# Substitutions in a minibinder for an OmdA domain protein

A glycine on an exposed strand marks this site on an OmdA domain containing protein from Actinomycetes. Having no side chain, it lets a binder pair with its backbone and lay hydrophobic groups close beside it. The starting minibinder, 92 residues long, meets the site with its fourth strand and two helices.

Target: MLSGVEVLVADRAGWRGWLAQHHATEPAAWVILTKKGGTVTALSYEDAVLEALCFGWIDGQGRGRDAETTFIRFTPRGPKSKWSMSNVRRVALLEDEGLMTDAGRAVIEAAQADGRWDAAIAAD

Starting binder: MVRRIFEDEEYTDANGKTYRYPFSIELVSSSSSSATYSPREVFDELIDMFNLDPEEVVEEVRDMLDNSSNGEFTFEYVDPDGNEVTYVIRPV

Folding the sequences together gives this model.
């Protein structure tokens, strides 16, 4: 099983609070989300992705947990990770809402500097 | 043995709407060496596991790949027969 602490939070604000406290020191988080119809958490996949972007984190793996829940694994974004136009659009919305952090901006600036950001826009 | 479940072909959702989507789903491992899975069974599990909208499953899978660090998404679950299975979704 890949590394990462298990994270169960009540909602989007809880996930943001975890990231604010741990994003710079934890190598990974296995975030618990609710399957369709479940009520274990109000944290949605989309909201988890949005907050991860704010702190320079990304996902790439899922795992069934039980009948009502799933794990999604989030990690810091690596220096060679690809960007997509959908995430470029999400960043614009997050900046407009005042939610982006300096950690997320540092990762974006690196992607802009080495051409990955422009490649994401050109591929759209 | 590489077992491709789905590669750059049509997917028909629960409402009969058909999509063509340039990604593959490959069976990476299974606790049963003889188990086989249809594309429909694998997509149904993705819908359940990730709380996807059945009418938007192809677009939601594409978004998951776009959000991933290496352009691939790995997922694991236990099938109805109790077999542990691992799949990888890749862009074509």
């Amino acid at each position: 099983m890949l590394s990462g602490v298990e994270v169960l939070v009540a909602d989007r604000a809880g996930w943001r609070g975890w990231l604010a406290q741990h994003h710079a020191t934890e190598p990974a988080a296995w975030v618990i989300l609710t399957k369709k119809g479940g009520t274990v958490t109000a944290l949605s996949y989309e909201d988890a992705v949005l907050e991860a972007l704010c702190f320079g984190w990304i996902d790439g793996q899922g795992r069934g947990r039980d009948a009502e829940t799933t794990f999604i694994r989030f990690t810091p974004r690596g220096p060679k990770s690809k960007w997509s136009m959908s995430n470029v659009r999400r960043v614009a919305l997050l900046e407009d809402e005042g939610l982006m952090t300096d950690a997320g901006r540092a990762v974006i600036e690196a992607a802009q500097a080495d051409g990955r950001w422009d490649a994401a826009i050109a591929a759209d | 043995m590489v077992r491709r479940i789905f590669e750059d072909e049509e997917y028909t959702d629960a409402n009969g709407k058909t999509y063509r989507y340039p990604f593959s789903i490959e069976l990476v491992s299974s606790s049963s060496s003889s188990a086989t899975y249809s594309p429909r069974e694998v997509f149904d599990e993705l819908i359940d596991m990730f709380n996807l909208d059945p009418e938007e499953v192809v677009e939601e899978v594409r978004d998951m790949l776009d959000n991933s660090s290496n352009g691939e998404f790995t997922f694991e679950y236990v099938d109805p027969d109790g077999n542990e299975v691992t799949y990888v979704i890749r862009p074509v």

None of these binders has been made or tested, and all structures and binding effects are computed. Each design is compared with the baseline, the best design up to that point. Substitutions are always in the binder.

## Asn51→His

With Asn51→His, binding is expected to stay about level with the baseline. This loop residue rests against target Lys35 and Lys36 as either an amide or an imidazole, so the ring appears to add little. Asn51 stays.

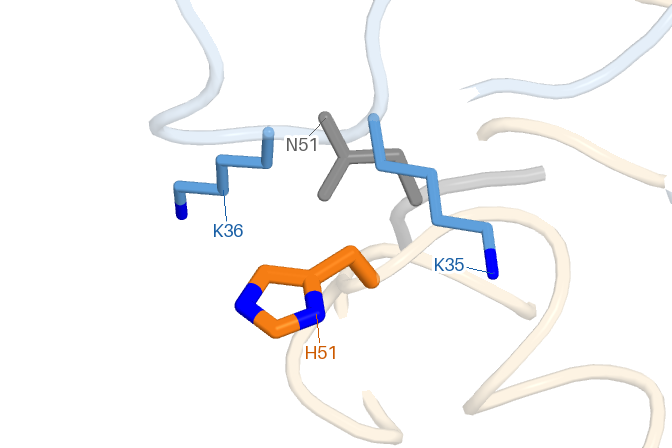
Asn51→His beside target Lys35 and Lys36, with the old binder overlaid on the new pose, the old side chain gray, the new one orange and target residues blue. These views use one predicted model apiece and draw its polar contacts as dashes; the text goes by what most predictions agree on, which may be fewer bonds.

## Asn67→Asp

Judged against the baseline, Asn67→Asp improves predicted binding. On the second helix, the asparagine hydrogen-bonds to target Asn87 and Arg90. Aspartate keeps the Asn87 bond, forms a salt bridge with Arg77, touches Ile58, and adds side-chain or backbone hydrogen bonds with Ser81, Lys82 and Ser84. A carboxylate plausibly suits this basic, donor-rich loop. The design becomes the baseline.

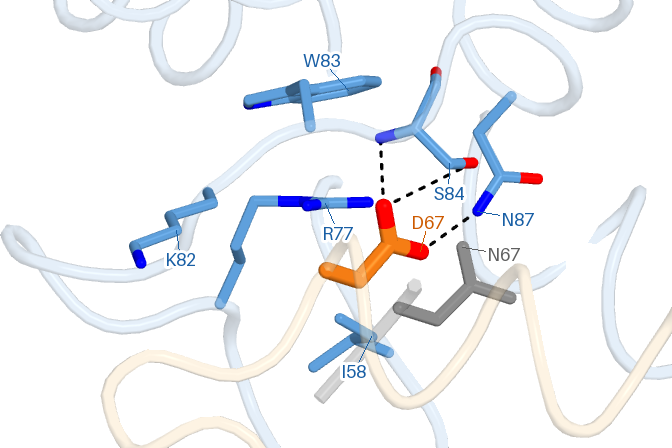
Asn67→Asp near target Arg77, Lys82, Ser84 and Asn87, with the old binder overlaid on the new pose.

## Leu52→Tyr/Ser69→Pro

The prediction for Leu52→Tyr/Ser69→Pro is worse than for the baseline. Both sit in loops. Tyr52 keeps leucine's contact with target Tyr45 and hydrogen-bonds to Glu46, while Pro69 loses serine's contact with Lys80. Binder Asp63 also loses its salt bridge to target Arg90. Proline may constrain the loop awkwardly, but either substitution could be responsible, and both are dropped.

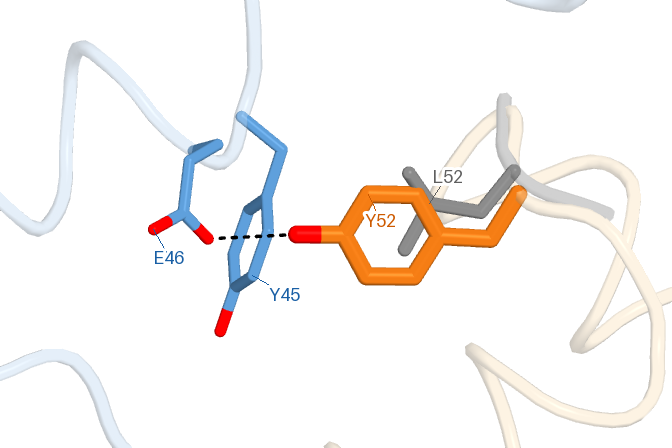
Leu52→Tyr beside target Tyr45 and Glu46.

## Met49→Ala

After Met49→Ala, the modelled complex holds about as well as before. Methionine reaches from the first helix to target Gly62, Arg63 and Thr70, whereas alanine reaches only Thr70. The binder resettles, bringing its Phe50 against target Leu33 and Thr70, which may compensate. Met49 is retained.

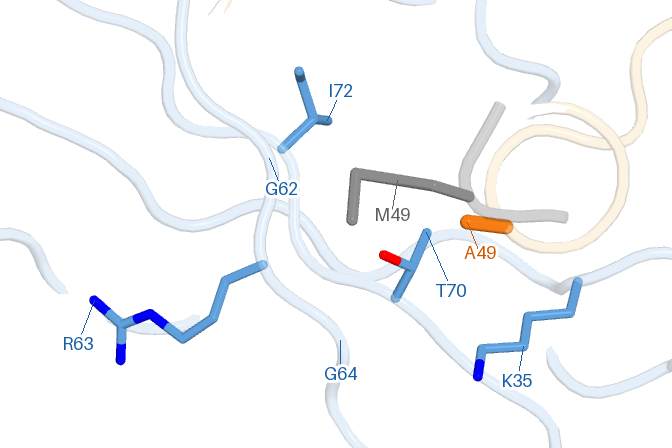
Met49→Ala near target Gly62, Arg63 and Thr70.

## Asp67→Asn/Glu76→Asp

Once Asp67→Asn/Glu76→Asp is introduced, binding is expected to decrease. Asn67 loses the salt bridge to target Arg77 and several hydrogen bonds. On the fourth strand, the shorter Asp76 preserves backbone pairing but gives up the hydrogen bond to target Gln61. The result fits the earlier preference for aspartate at 67, though position 76 may contribute. The baseline stands.

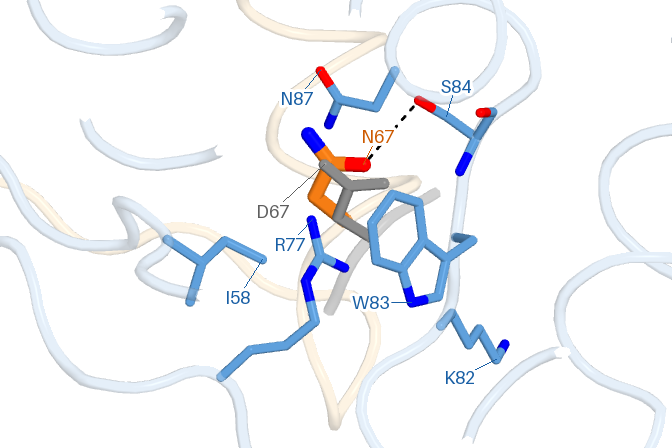
Asp67→Asn near target Arg77, Lys82, Ser84 and Asn87.

## Asp67→Tyr/Phe75→Asn

Relative to the baseline, Asp67→Tyr/Phe75→Asn greatly diminishes predicted binding. The binder can no longer be placed reliably, so its new contacts are unknown. A bulky ring replaces the carboxylate facing target Arg77, and a small amide replaces the fourth-strand ring lying against target Gly62. Either could be disruptive, and neither is kept.

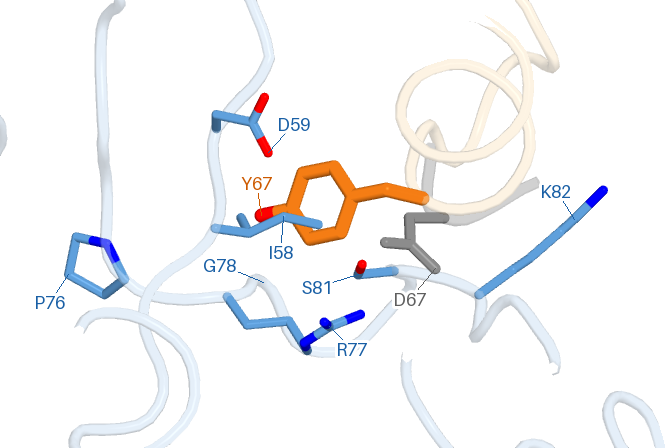
Asp67→Tyr near target Ile58, Arg77 and Lys82, with the variant overlaid on the earlier design's pose.

## Glu45→Ala/Glu56→Arg

Glu45→Ala/Glu56→Arg comes out ahead of the baseline in predicted binding. The first helix gives up a salt bridge from Glu45 to target Lys35, while the loop substitution at 56 removes a negative charge close to target Glu46. Neither new side chain makes a lasting target contact.

The binder moves, gaining backbone hydrogen bonds from Asp48 to target Lys36 and from Met49 to target Thr70, which Phe50 now also touches. Relief of repulsion is a plausible cause, but the two effects are not separated. Both substitutions enter the baseline.

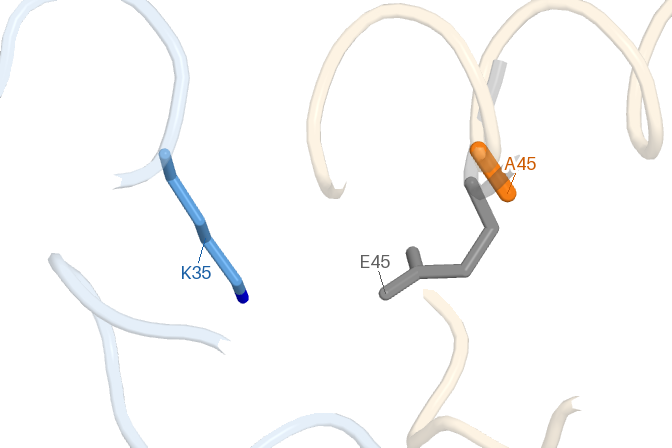
Glu45→Ala beside target Lys35.

## Ser68→His/Phe73→Tyr

Owing to Ser68→His/Phe73→Tyr, the modelled complex weakens. Loop residue 68 only grazes the target in either form. On the fourth strand, Tyr73 hydrogen-bonds to the backbone of target Gly62 but loses phenylalanine's contact with Ile72. The binder shifts and forfeits the first-helix contacts just gained. The added hydroxyl may fit poorly, although His68 could also matter. Both are dropped.

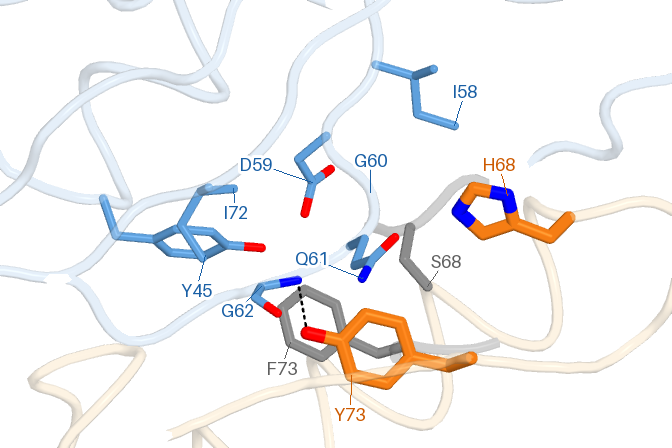
Ser68→His/Phe73→Tyr near target Asp59, Gly60, Gly62 and Ile72.

## Ile47→Phe

With Ile47→Phe in place, binding is expected to fall below the baseline. Isoleucine on the first helix just brushes target Lys36, and phenylalanine finds no regular partner. The same first-helix contacts disappear, and binder Arg56 approaches the like charge of target Arg90. The larger ring probably disturbs how the helix sits, so Ile47 stays.

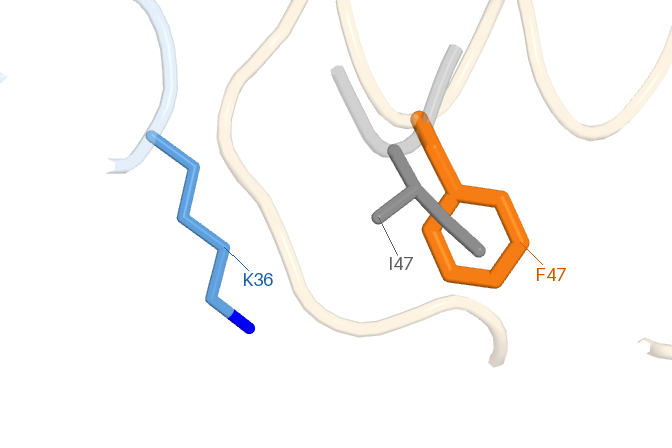
Ile47→Phe beside target Lys36.

## Asp48→Asn/Glu76→Lys

Compared with the baseline, Asp48→Asn/Glu76→Lys leaves predicted binding essentially unchanged. Asn48, on the first helix, loses a salt bridge to target Lys35, and Lys76 turns a salt bridge with target Arg63 into a close approach of like charges. Both keep their backbone hydrogen bonds, which suggests that these matter more here than the charges do. The baseline is unchanged.

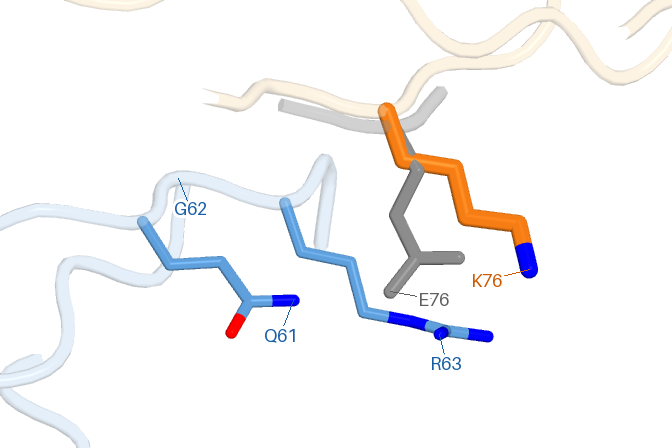
Glu76→Lys near target Gln61, Gly62 and Arg63.

## Asp48→Asn/Asp66→Lys

The computed result for Asp48→Asn/Asp66→Lys is weaker binding. Asn48 behaves as before. On the second helix, Lys66 still touches target Ser84 but loses a backbone hydrogen bond to it and the contact with Ser86. Since Asn48 was tolerated in the previous pair, lysine is the likelier cause, perhaps because this region is already basic. Neither is adopted.

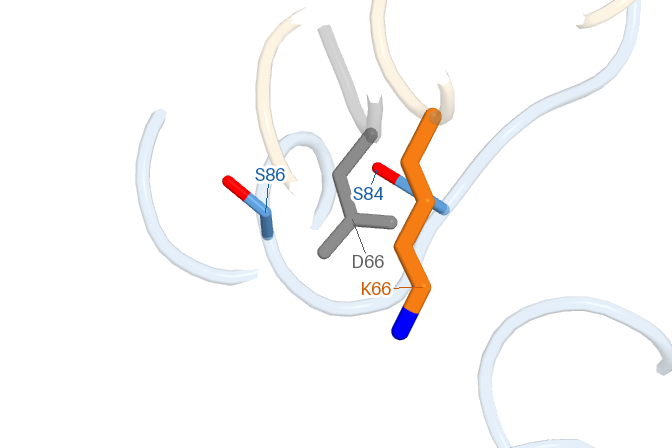
Asp66→Lys beside target Ser84 and Ser86.

## Arg62→Glu/Phe73→Ile

Under Arg62→Glu/Phe73→Ile, the complex is predicted to weaken sharply, and no dependable binding arrangement emerges. Binder Arg62, on the second helix, has no persistent target partner, whereas Phe73 covers target Gly60, Gln61, Gly62 and Ile72. Branched isoleucine may fit that surface badly, but the charge reversal could also unsettle the binder. Both are discarded.

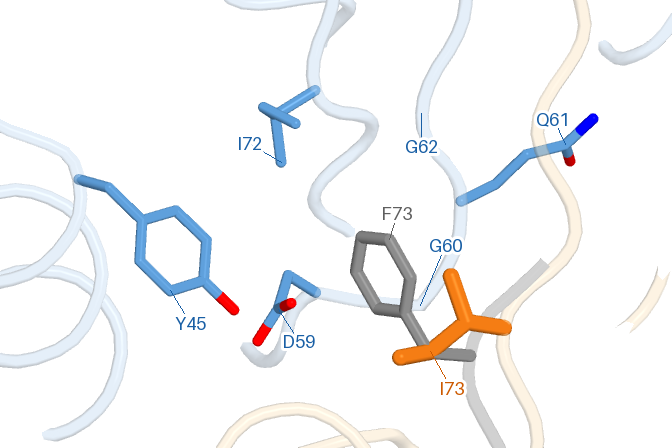
Phe73→Ile near target Gly60, Gln61, Gly62 and Ile72.

## Phe50→Tyr/Ser69→Glu

Once Phe50→Tyr/Ser69→Glu is made, binding is expected to increase. On the first helix, Tyr50 keeps the ring's contacts with target Tyr45, Thr70 and Ile72, adds Leu33, and hydrogen-bonds to the backbone of Phe71. In the loop, Glu69 retains serine's contacts with target Ile58 and Asp59, reaches Ser81, and adds hydrogen bonds to the backbone of Gly78 and Lys82.

Each substitution extends existing contacts and finds new backbone partners, so either or both may explain the gain. The pair joins the baseline.

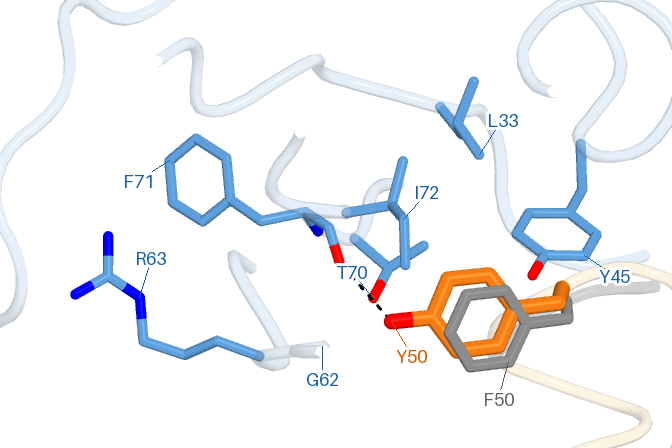
Phe50→Tyr among target Leu33, Tyr45, Thr70, Phe71 and Ile72.

## Tyr19→His/Met64→Gln

Judged against the baseline, Tyr19→His/Met64→Gln gives far weaker predicted binding. Position 19, on the second strand, stays clear of the target. On the second helix, Gln64 trades methionine's contact with target Tyr45 for a hydrogen bond to Asp59. The binder moves, and its Glu69 lets go of target Ile58, Asp59 and Gly78. The pair is set aside.

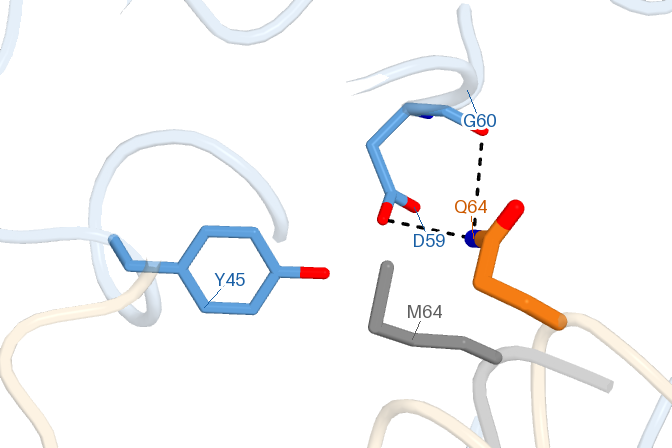
Met64→Gln near target Tyr45, Asp59 and Gly60, with the old binder overlaid on the new pose.

## Met64→Gln

Met64→Gln alone also scores as far worse in predicted binding, so it suffices for a loss of that size. Glutamine again leaves target Tyr45 for Asp59, and binder Glu69 detaches from target Ile58 and Asp59. An amide seems a poor replacement for hydrophobic packing against the aromatic ring, even with a new hydrogen bond. Met64 stays.

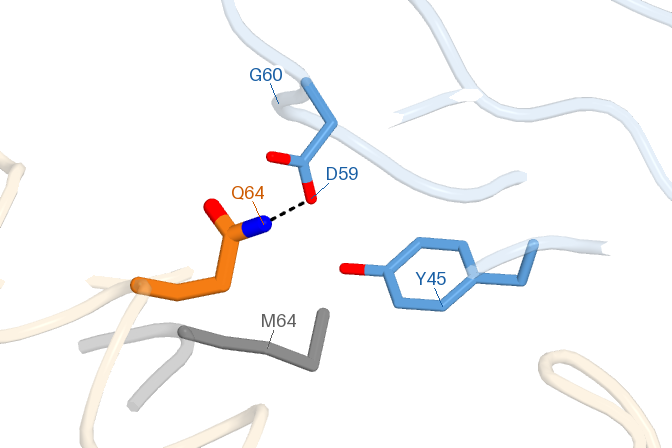
Met64→Gln alone near target Tyr45, Asp59 and Gly60, with the old binder overlaid on the new pose.

## Thr74→Ile

Owing to Thr74→Ile, the modelled complex weakens greatly. Threonine on the fourth strand pairs its backbone with target Gly60 and Gly62 and lies against Gln61. Isoleucine loses that pairing, and the displaced binder loses Glu69 contacts too. Both residues favor strands, so the extra bulk or missing hydroxyl is the probable cause. Thr74 is retained.

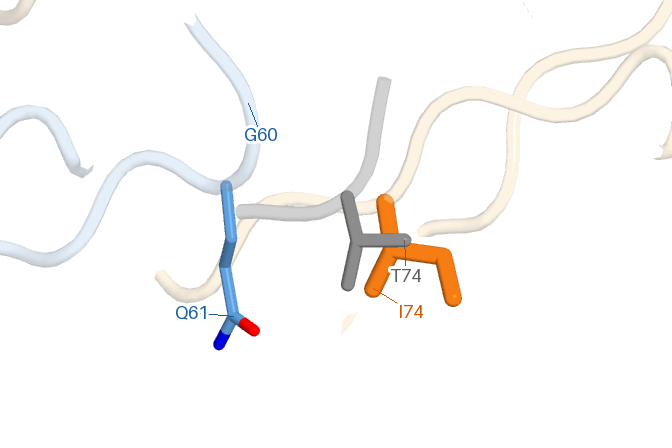
Thr74→Ile beside target Gly60 and Gln61.

## Phe73→Met

With Phe73→Met, binding is expected to remain about level. Methionine keeps contact with target Gly60 and Gln61 and adds Asp59, while losing Gly62 and Ile72. A flexible hydrophobic chain can apparently stand in for the ring, though without a clear advantage. Phe73 stays.

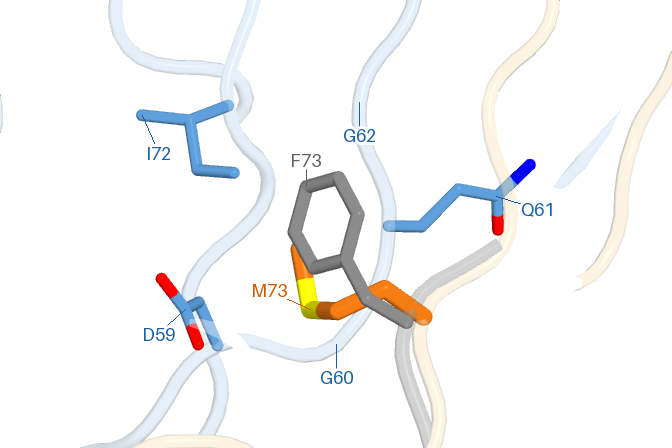
Phe73→Met near target Asp59, Gly60, Gln61, Gly62 and Ile72.

## Tyr19→His/Asn70→Asp

Against the baseline, Tyr19→His/Asn70→Asp diminishes predicted binding. Neither the strand position nor the loop position holds a target contact before or after, so the contacts do not explain the loss. Neither substitution is kept.

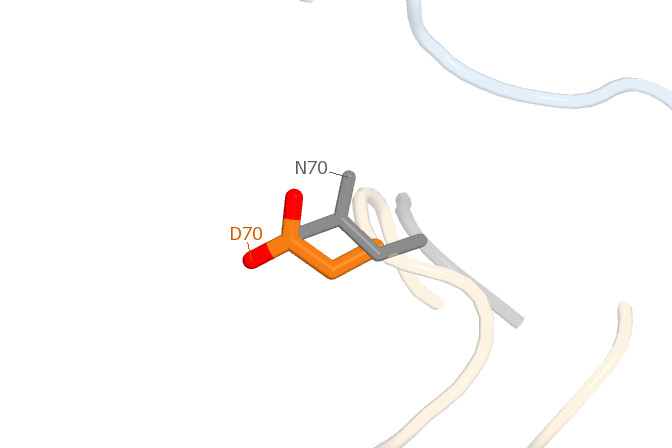
Asn70→Asp, with no target residue close enough to be drawn.

## What the target favors

The best design carries Glu45→Ala/Phe50→Tyr/Glu56→Arg/Asn67→Asp/Ser69→Glu. It is predicted to bind far better than the starting binder, through a confidently modelled interface.

Final binder: MVRRIFEDEEYTDANGKTYRYPFSIELVSSSSSSATYSPREVFDALIDMYNLDPERVVEEVRDMLDDSENGEFTFEYVDPDGNEVTYVIRPV

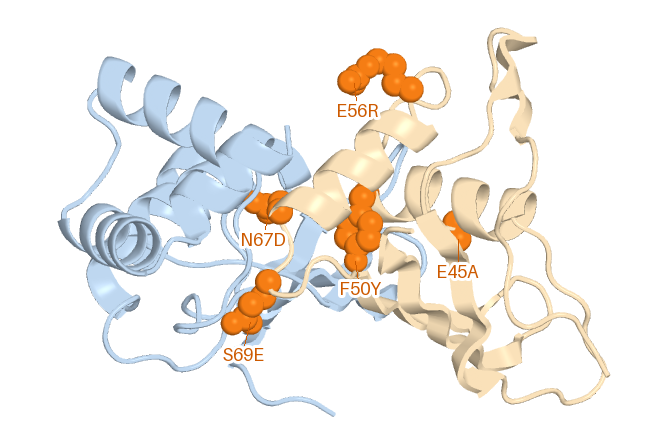
The whole final complex, with the target pale blue, the binder pale orange and the side chains that differ from the start as orange spheres.

The predictions favor a binder strand paired with target Gly60, Gly62 and Gly64 through positions 74 and 76. Threonine suits 74, while the charge at 76 seems less important. Alongside, they favor phenylalanine or methionine at 73, methionine at 64 against target Tyr45, and an aromatic residue at 50 over target Leu33, Thr70 and Ile72. Binder positions 49 and 51 tolerate the alternatives tried.

Toward the target loop from Arg77 to Ser84, the favored design has acidic residues at 66, 67 and 69. Only the benefit of Asp67 is isolated, and its early polar network does not persist: in the final complex it rests against target Val49, while Asp66 and Glu69 hydrogen-bond to the loop.

The clearest substitutions to avoid are glutamine at 64, isoleucine at 74 and phenylalanine at 47. Lysine at 66, proline at 69, tyrosine at 67, asparagine at 75, and tyrosine or isoleucine at 73 are suspect, though each appears only in a pair. Overall, the predictions favor preserving backbone pairing and hydrophobic packing over holding on to any single salt bridge.